# A nanobody against a bacterial HAD family hydrolase

The starting design is a 118-residue nanobody that sits across helices and an adjoining strand of its target, a bacterial HAD family hydrolase.

Starting design: EVQLVESGGGLVQPGGSLTLSCAASGFDFSDSNMAWYRQAPGKKRELVAAIFDNGAANYMDSVKGRFTISRDNAKNSVYLQMNSLRAEDTAVYYCARRDGYRKSYISWGQGTLVTVSS

Target: MYKLAIFDFDGTLVDSAPGIIDVMRQVVIEYDLHEDILTKWRDLVGVPLGKQMEIIFPNHSEEFWLEVADRYRAIYDGKTIEICPLFPDLISMLNSLRDAGIKISIASSKRRPLIEVVLDHHELSPYFEVVVGANDITHHKPHPESVHHTIKLLGVQHSDTVVIGDSIYDLEMARNAGVDAIGVTTGIHSKDILITADPLYIVDSLDDVARIILNGRSQKLA

The predicted pose of the binder on its target:
Amino acid sequence: MYKLAIFDFDGTLVDSAPGIIDVMRQVVIEYDLHEDILTKWRDLVGVPLGKQMEIIFPNHSEEFWLEVADRYRAIYDGKTIEICPLFPDLISMLNSLRDAGIKISIASSKRRPLIEVVLDHHELSPYFEVVVGANDITHHKPHPESVHHTIKLLGVQHSDTVVIGDSIYDLEMARNAGVDAIGVTTGIHSKDILITADPLYIVDSLDDVARIILNGRSQKLA
Amino acid sequence: EVQLVESGGGLVQPGGSLTLSCAASGFDFSDSNMAWYRQAPGKKRELVAAIFDNGAANYMDSVKGRFTISRDNAKNSVYLQMNSLRAEDTAVYYCARRDGYRKSYISWGQGTLVTVSS
């Protein structure tokens, strides 16, 4: 039986990719950048913002990287709630897991205060025992630090923990931590890409995630 | 020791205005994210507005265009300007700071009562 489910946020719990791309587009327009920059940049959703700047502007100064990242955050941070609409089956899934006594947590490459504002807005904060954002850890996905940290805080076992995410970085983080992983097709990576990280399951919805977690509970008992 | 002290609450007529203030101490205010919450009698506490360290603000839908959150890092203070007040805005308003990974790590002020009544 699972006792802990650890979720990614963007593309897993919230349908944020369109809004993220819109902020990227606004920055591209403001800096009069070539449209190819937007194409390259959107492929990096899920990579830390500073690293994104380095990848898309390899011939620019660190000062320029910091300036563009700061501008992105100035636009994004004030639109956080708008950018992060809930997937329609999120609340149903959270209720199913809570009612089964399963602890729920977040491990994200997003800064924790941004996640918390979205959760507070939708009155979802009580569902989550721990929220780990980019600013809470030293080593980012696919490094297992976030998973180990959450397990330690909650006093559960790795064998009782499952990670749910929409990118191979989530699934590789789970593998590196020695925990089970469920991929979802709702976000950045396609099923073909997710398969390469050898997750336990790949599903298309959060309701399906709940069914797998609760079925795995029954199978473990049997 | 974290301290958050709200002031500026009171009785106001519908359509009126109030400014709430929160004086903060005991932490690095300029690096902190601050918020105003409110709790009406018999209801759960809800986020009203949040302001990040970079000055960006988020608002609940029912207060957008009427309320403005702001901060003054030199005075370690956060403010809530409330305009076009309605009866439904009647609540105890709390200044808050998050300081940890778990829901139990929110630092709260004692609250200031806002009553909107004719």

Numbering is sequential along each chain, not by an antibody scheme. In the binder's CDR2 loop, Phe52 lies against target Asp77, Pro113, Leu114 and Val117. In CDR3, Arg98 forms salt bridges with target Glu116 and Asp120, while Tyr101 pairs backbone to backbone with target Val131.

All structures and effects here come from computation, not measurement. Each variant carries substitutions in the incumbent, the best binder design so far.

## 1. F52D

Does F52D hurt binding to the target? Yes, predicted binding suffers badly. The binder loses the ring covering target Pro113, Leu114 and Val117, and can no longer be placed reliably. A carboxylate probably suits neither this nonpolar patch nor the target's nearby Asp77.

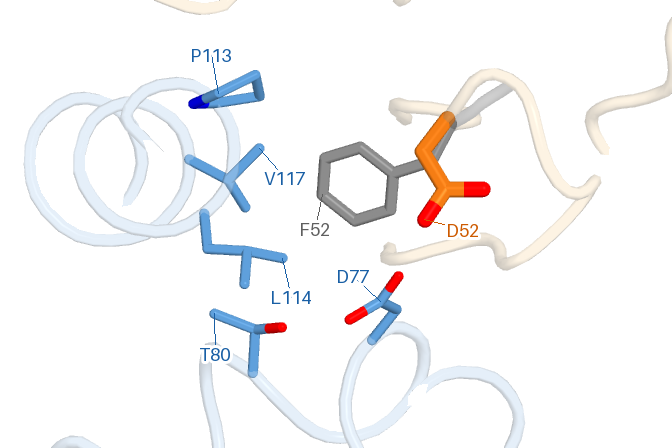
F52D laid onto the earlier pose, with the old side chain gray, the new orange, and target residues including Asp77 and Leu114 blue. The close-ups each come from a single predicted structure, whose polar contacts are dashed; the discussion ignores those that don't recur across predictions.

## 2. F52N

Does the F52N variant bind more tightly or more loosely than the incumbent? Far more loosely, by prediction. Again no dependable binding arrangement emerges. Asparagine is uncharged, so the shared problem is probably the exchange of a large hydrophobic ring for a small polar group.

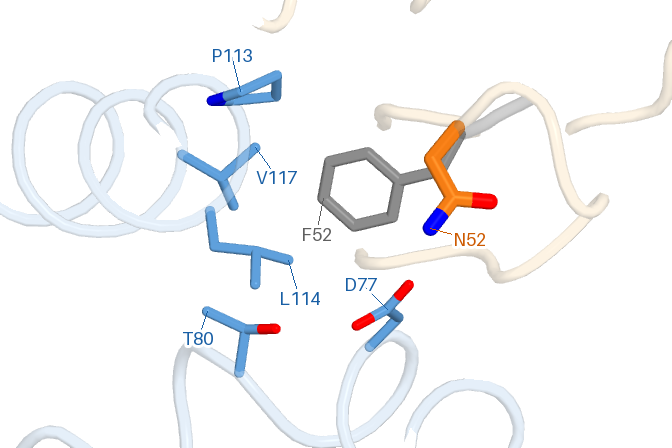
F52N laid onto the earlier pose, beside target Pro113, Leu114 and Val117.

## 3. N33L and Y101V

Are N33L and Y101V together likely to hurt the interaction? No, they are predicted to help greatly, and this variant becomes the incumbent. Binder Leu33 keeps asparagine's contact with target Pro113 and adds Val117. Binder Val101 trades target His149 and Leu153 for Val130 and Val131, retaining Asp136 and the backbone hydrogen bond. Both plausibly improve the nonpolar fit, but neither can be credited alone.

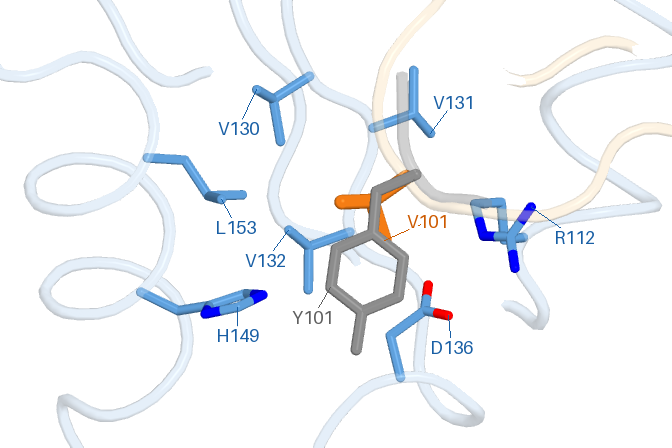
Y101V among target Val130, Val131, Asp136, His149 and Leu153.

## 4. L33Y

How does L33Y rate as a modification? Beneficial to predicted binding, so it is carried forward. Leucine touches target Pro113 and Val117, whereas tyrosine here touches only Pro113. The contacts do not explain the gain.

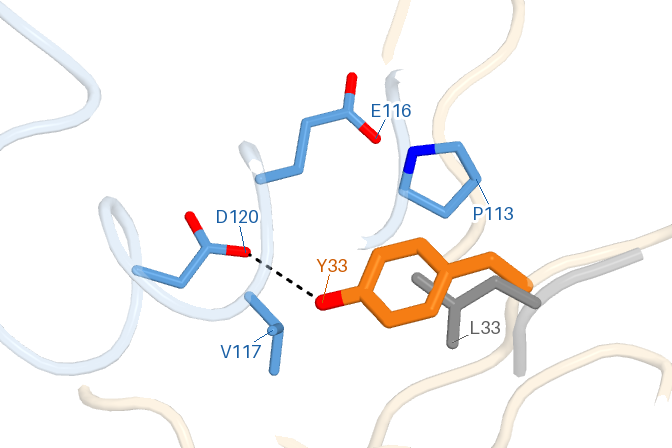
L33Y near target Pro113, Glu116, Val117 and Asp120.

## 5. F52L

Would F52L be a gain or a loss for binding? A predicted loss. Leucine still meets target Asp77, Pro113 and Leu114 but misses Val117. Hydrophobic character alone seems insufficient without the ring's reach.

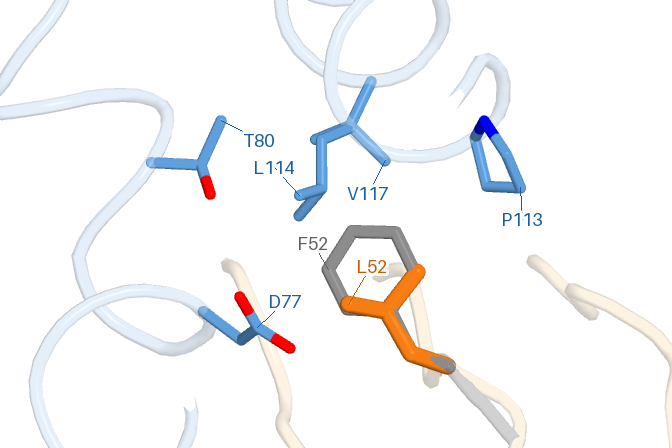
F52L against target Asp77, Pro113, Leu114 and Val117.

## 6. F52L and N58K

Does F52L with N58K tend to improve or spoil binding? It spoils modelled binding severely. The incumbent's Asn58 hydrogen-bonds to the target backbone at Asp77, Thr80 and Ile81, while this variant has no trustworthy placement. A long, charged lysine may fit poorly there, compounding the cost of Leu52.

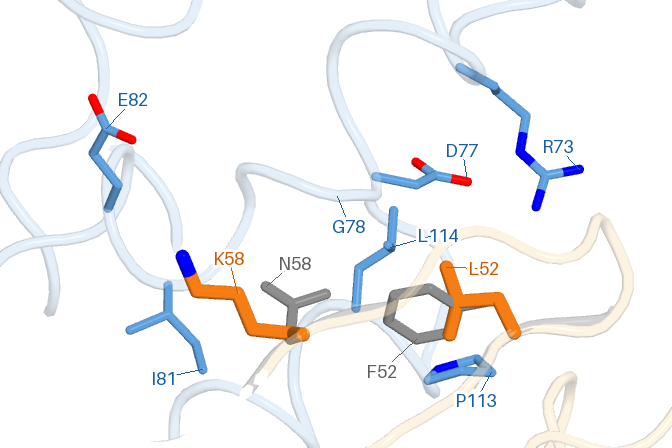
F52L and N58K laid onto the earlier pose, near target Asp77, Ile81 and Pro113.

## 7. F52H and N58T

Does combining F52H and N58T hurt binding? Yes, computed binding suffers heavily. Histidine puts a smaller, more polar ring where phenylalanine covers the nonpolar patch, and threonine puts a branched side chain in place of the amide. The complex is too uncertain to read new contacts, and the two effects cannot be separated.

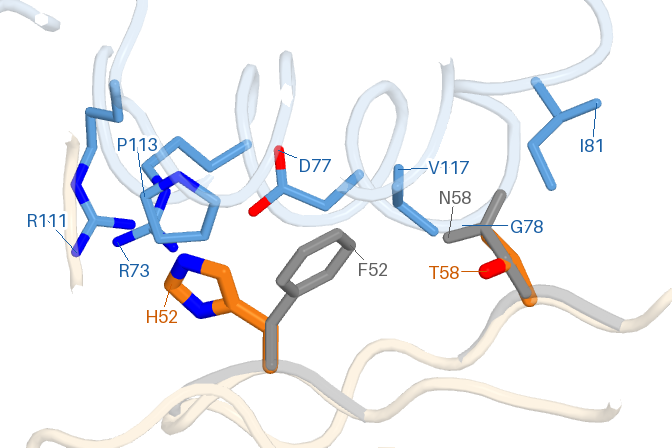
F52H and N58T laid onto the earlier pose, near target Asp77, Ile81 and Val117.

## 8. A56F

Does the A56F variant hold the target more tightly or more loosely? More loosely, in the prediction. Phenylalanine keeps alanine's contact with target Asp77 and adds Ala74, but binder Tyr37 stops resting against target Asp120, and binder Val101 leaves target Val132. The extra bulk may shift the whole nanobody.

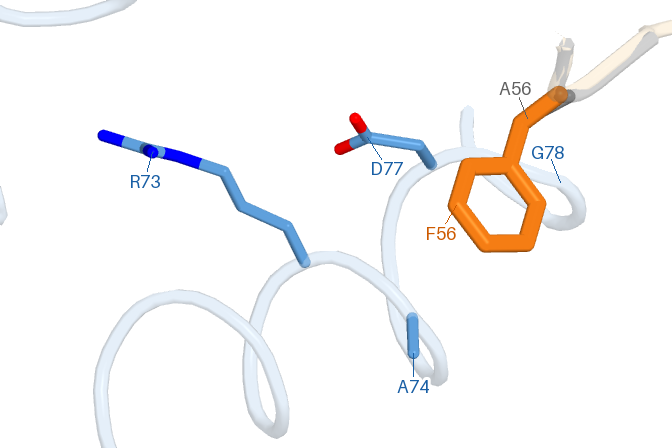
A56F beside target Ala74, Asp77 and Gly78.

## 9. N54I and A56G

Is N54I with A56G likely to hurt the interaction? Yes, it is expected to. Binder position 54 exchanges a hydrogen bond to target Asp77 for contact with Arg73, while binder Gly56 only grazes the Asp77 that alanine leans on. A looser hold on that aspartate may be the cost, through either substitution or both.

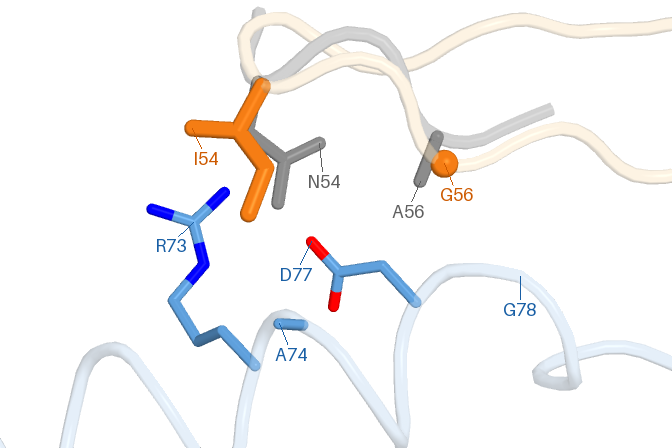
N54I and A56G near target Arg73, Asp77 and Gly78.

## 10. R102S

How should R102S be rated? Harmful to predicted binding. Arginine hydrogen-bonds to the backbone of target Leu153, whereas serine merely brushes target Glu129, apparently too short to span the gap. Binder Tyr37 also loses its close fit against target Asp120.

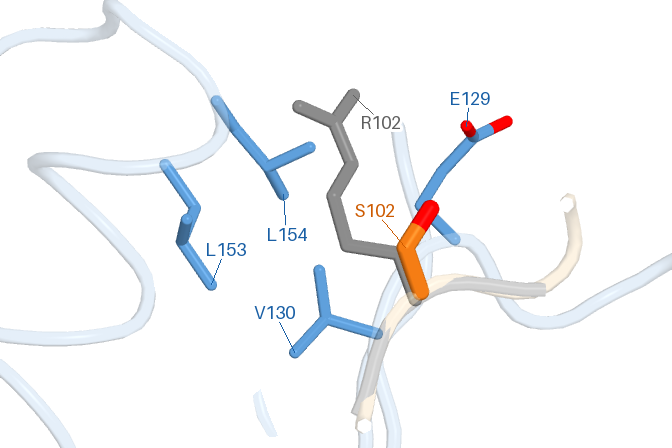
R102S with target Glu129 and Leu153.

## 11. K103P

Is K103P a gain or a loss? A predicted gain, giving a new incumbent. Lysine forms a salt bridge with target Glu129 and hydrogen bonds to the backbone of Pro126 and Glu129. Proline instead nestles against target Ser125, Phe128, Val130 and Val131. Its nonpolar, loop-stiffening ring seems to outweigh those bonds, even though binder Arg98 also loses its salt bridge to target Glu116.

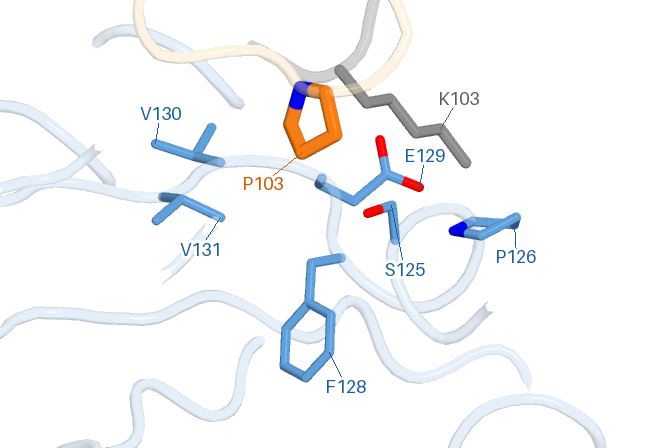
K103P among target Ser125, Phe128, Glu129, Val130 and Val131.

## 12. F52L and N58D

Does F52L with N58D improve or spoil binding? It spoils predicted binding markedly. Binder Leu52 keeps only target Pro113 and Leu114. Binder Asp58 gains a hydrogen bond to target His121 but loses those to the backbone. Negative charge near target Asp77 may add to the cost of losing the ring.

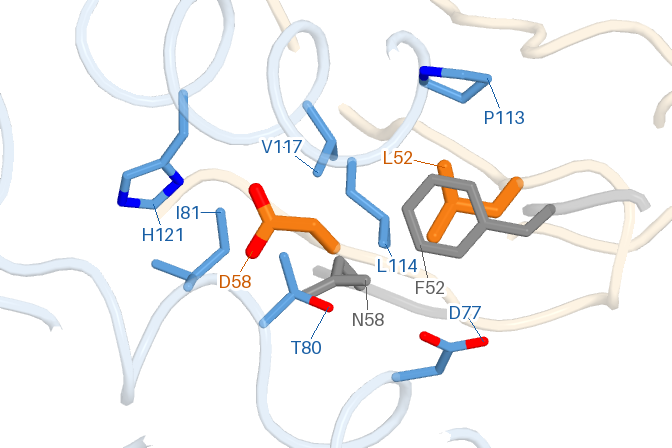
F52L and N58D with target Asp77, Ile81, Leu114 and His121.

## 13. N58F

Would N58F hurt binding? Yes, modelled binding falls sharply. The ring lies against target Asp77, Gly78, Thr80, Ile81 and Val117, without asparagine's backbone hydrogen bonds. Broad contact need not mean good fit: a bulky ring may crowd this site and bury polar backbone groups without partners.

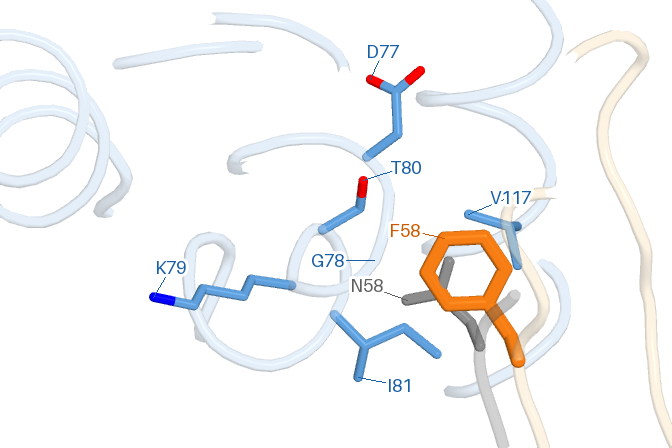
N58F against target Asp77, Gly78, Thr80, Ile81 and Val117.

## 14. F52S and D53P

Does the variant with F52S and D53P bind more tightly or more loosely? Much more loosely, as computed. The binder gives up its Phe52 ring and the carboxylate that pairs with target Arg73 and Arg111, and no reliable complex results. Earlier polar replacements at 52 suggest serine could suffice to explain this, though proline may also distort the loop.

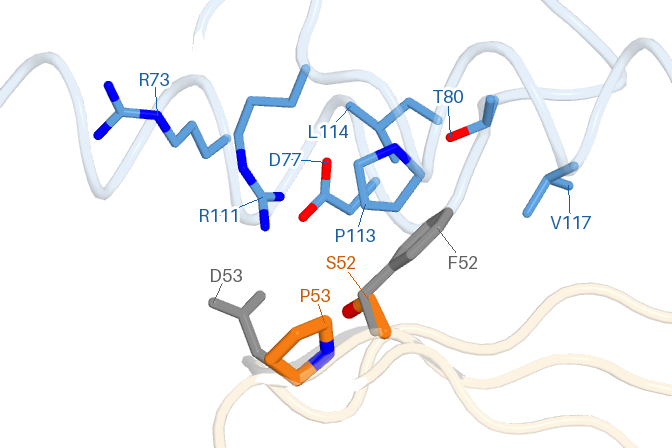
F52S and D53P laid onto the earlier pose, near target Arg73, Arg111 and Pro113.

## 15. D53Q

Is D53Q likely to hurt the interaction? No, predicted binding stays about the same, and the incumbent stands. The salt bridges to target Arg73 and Arg111 disappear, and glutamine finds no lasting partner. Those charge pairs may contribute little, perhaps because water competes for them.

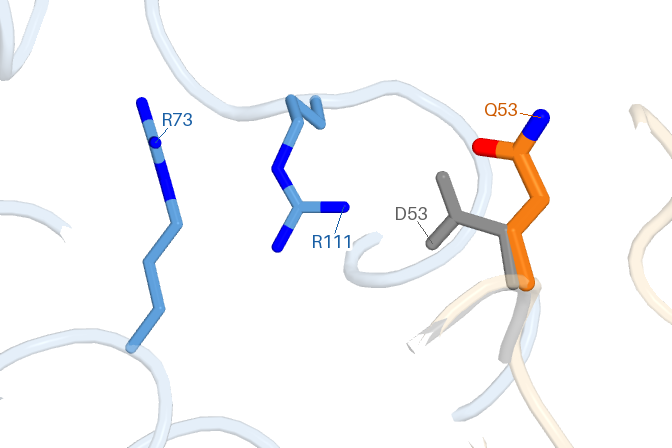
D53Q beside target Arg73 and Arg111.

## 16. N58A

How does N58A rate? Roughly neutral in the prediction, so Asn58 stays. Alanine loses the hydrogen bonds to the target backbone and only skims Asp77, Gly78, Ile81 and Val117, while binder Leu47 gains contact with target Val117. Those bonds appear dispensable, which points to bulk as the trouble with N58F.

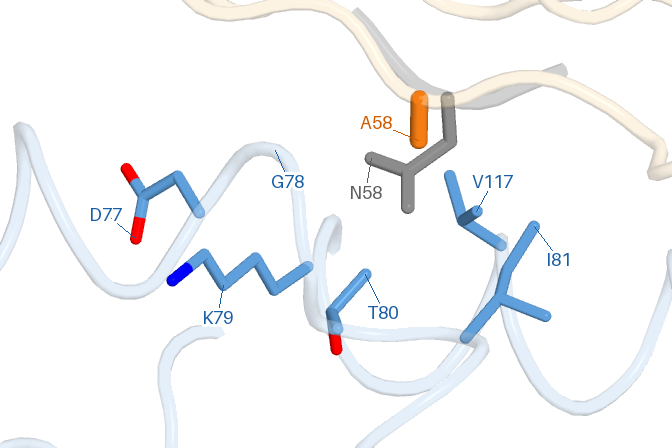
N58A near target Asp77, Gly78, Ile81 and Val117.

## 17. Y33E

Would Y33E be a gain or a loss? Neither, by prediction, and it is not kept. In the present incumbent, Tyr33 touches target Pro113 and Val117 and hydrogen-bonds to Asp120. Glutamate retains only Pro113 but adds a salt bridge to target Arg111, which may compensate.

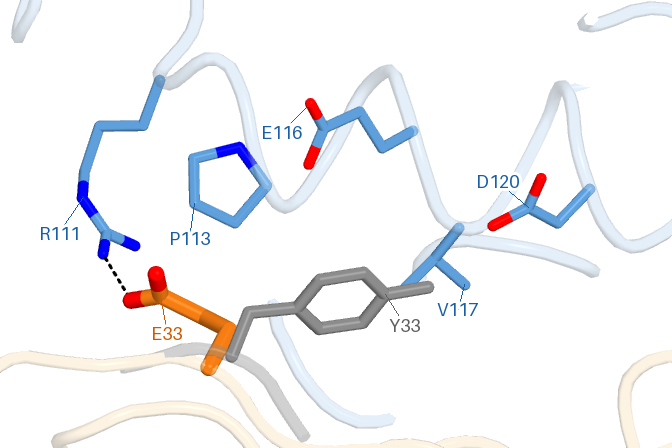
Y33E with target Arg111, Pro113, Val117 and Asp120.

## 18. Y33P and Y105D

Does Y33P with Y105D tend to improve or spoil binding? It seems to do neither to predicted binding, so the incumbent remains. Binder Pro33 keeps target Pro113 but loses Val117 and Asp120. Binder position 105 has no persistent contact before or after. Position 33 appears tolerant, although offsetting effects cannot be excluded.

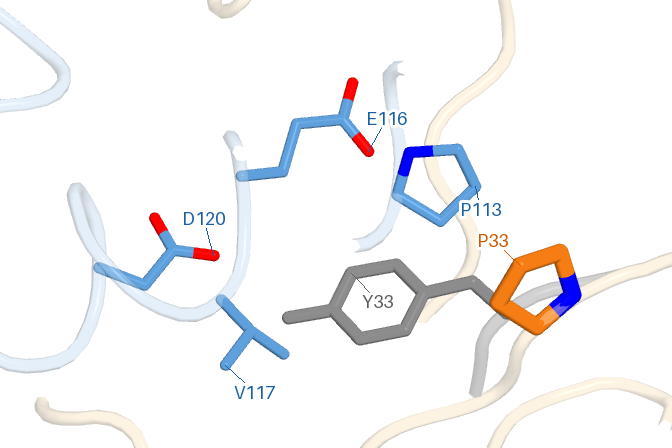
Y33P near target Pro113, Val117 and Asp120.

## The best design and what the target wants

The best design carries N33Y, Y101V and K103P. It is predicted to bind far better than the start, with a confidently modelled interface.

Its sequence: EVQLVESGGGLVQPGGSLTLSCAASGFDFSDSYMAWYRQAPGKKRELVAAIFDNGAANYMDSVKGRFTISRDNAKNSVYLQMNSLRAEDTAVYYCARRDGVRPSYISWGQGTLVTVSS

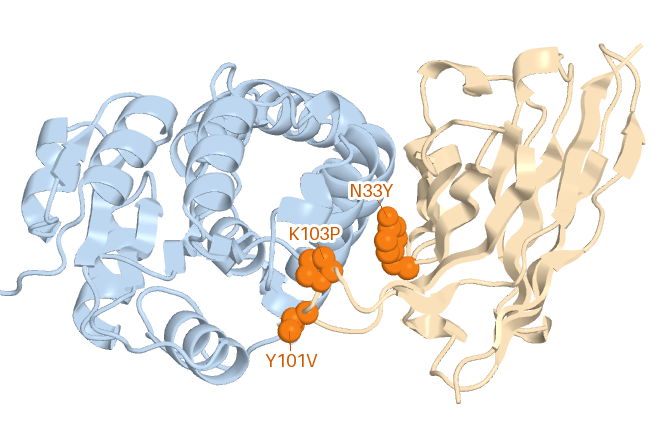
The final complex, with the target pale blue, the binder pale orange, and side chains that differ from the start as orange spheres.

The predictions favor phenylalanine at binder position 52, covering target Pro113, Leu114 and Val117. Leucine falls short, and every variant with a polar residue there fares far worse. In CDR3 they favor compact, nonpolar Pro103 beside target Val130 and Val131, and a long Arg102 reaching the backbone of target Leu153. Binder Val101 fits the same strand, though its contribution is never isolated.

Near target Asp77, the predictions favor small binder residues: asparagine or alanine at 58, and Ala56 alongside hydrogen-bonding Asn54. Avoid phenylalanine at 56 or 58. Charge at 58 is also suspect, but is tested only with F52L. Binder positions 33 and 53 allow more freedom: tyrosine outranks leucine at 33, yet glutamate does about as well, and position 53 can give up its salt bridges at little predicted cost.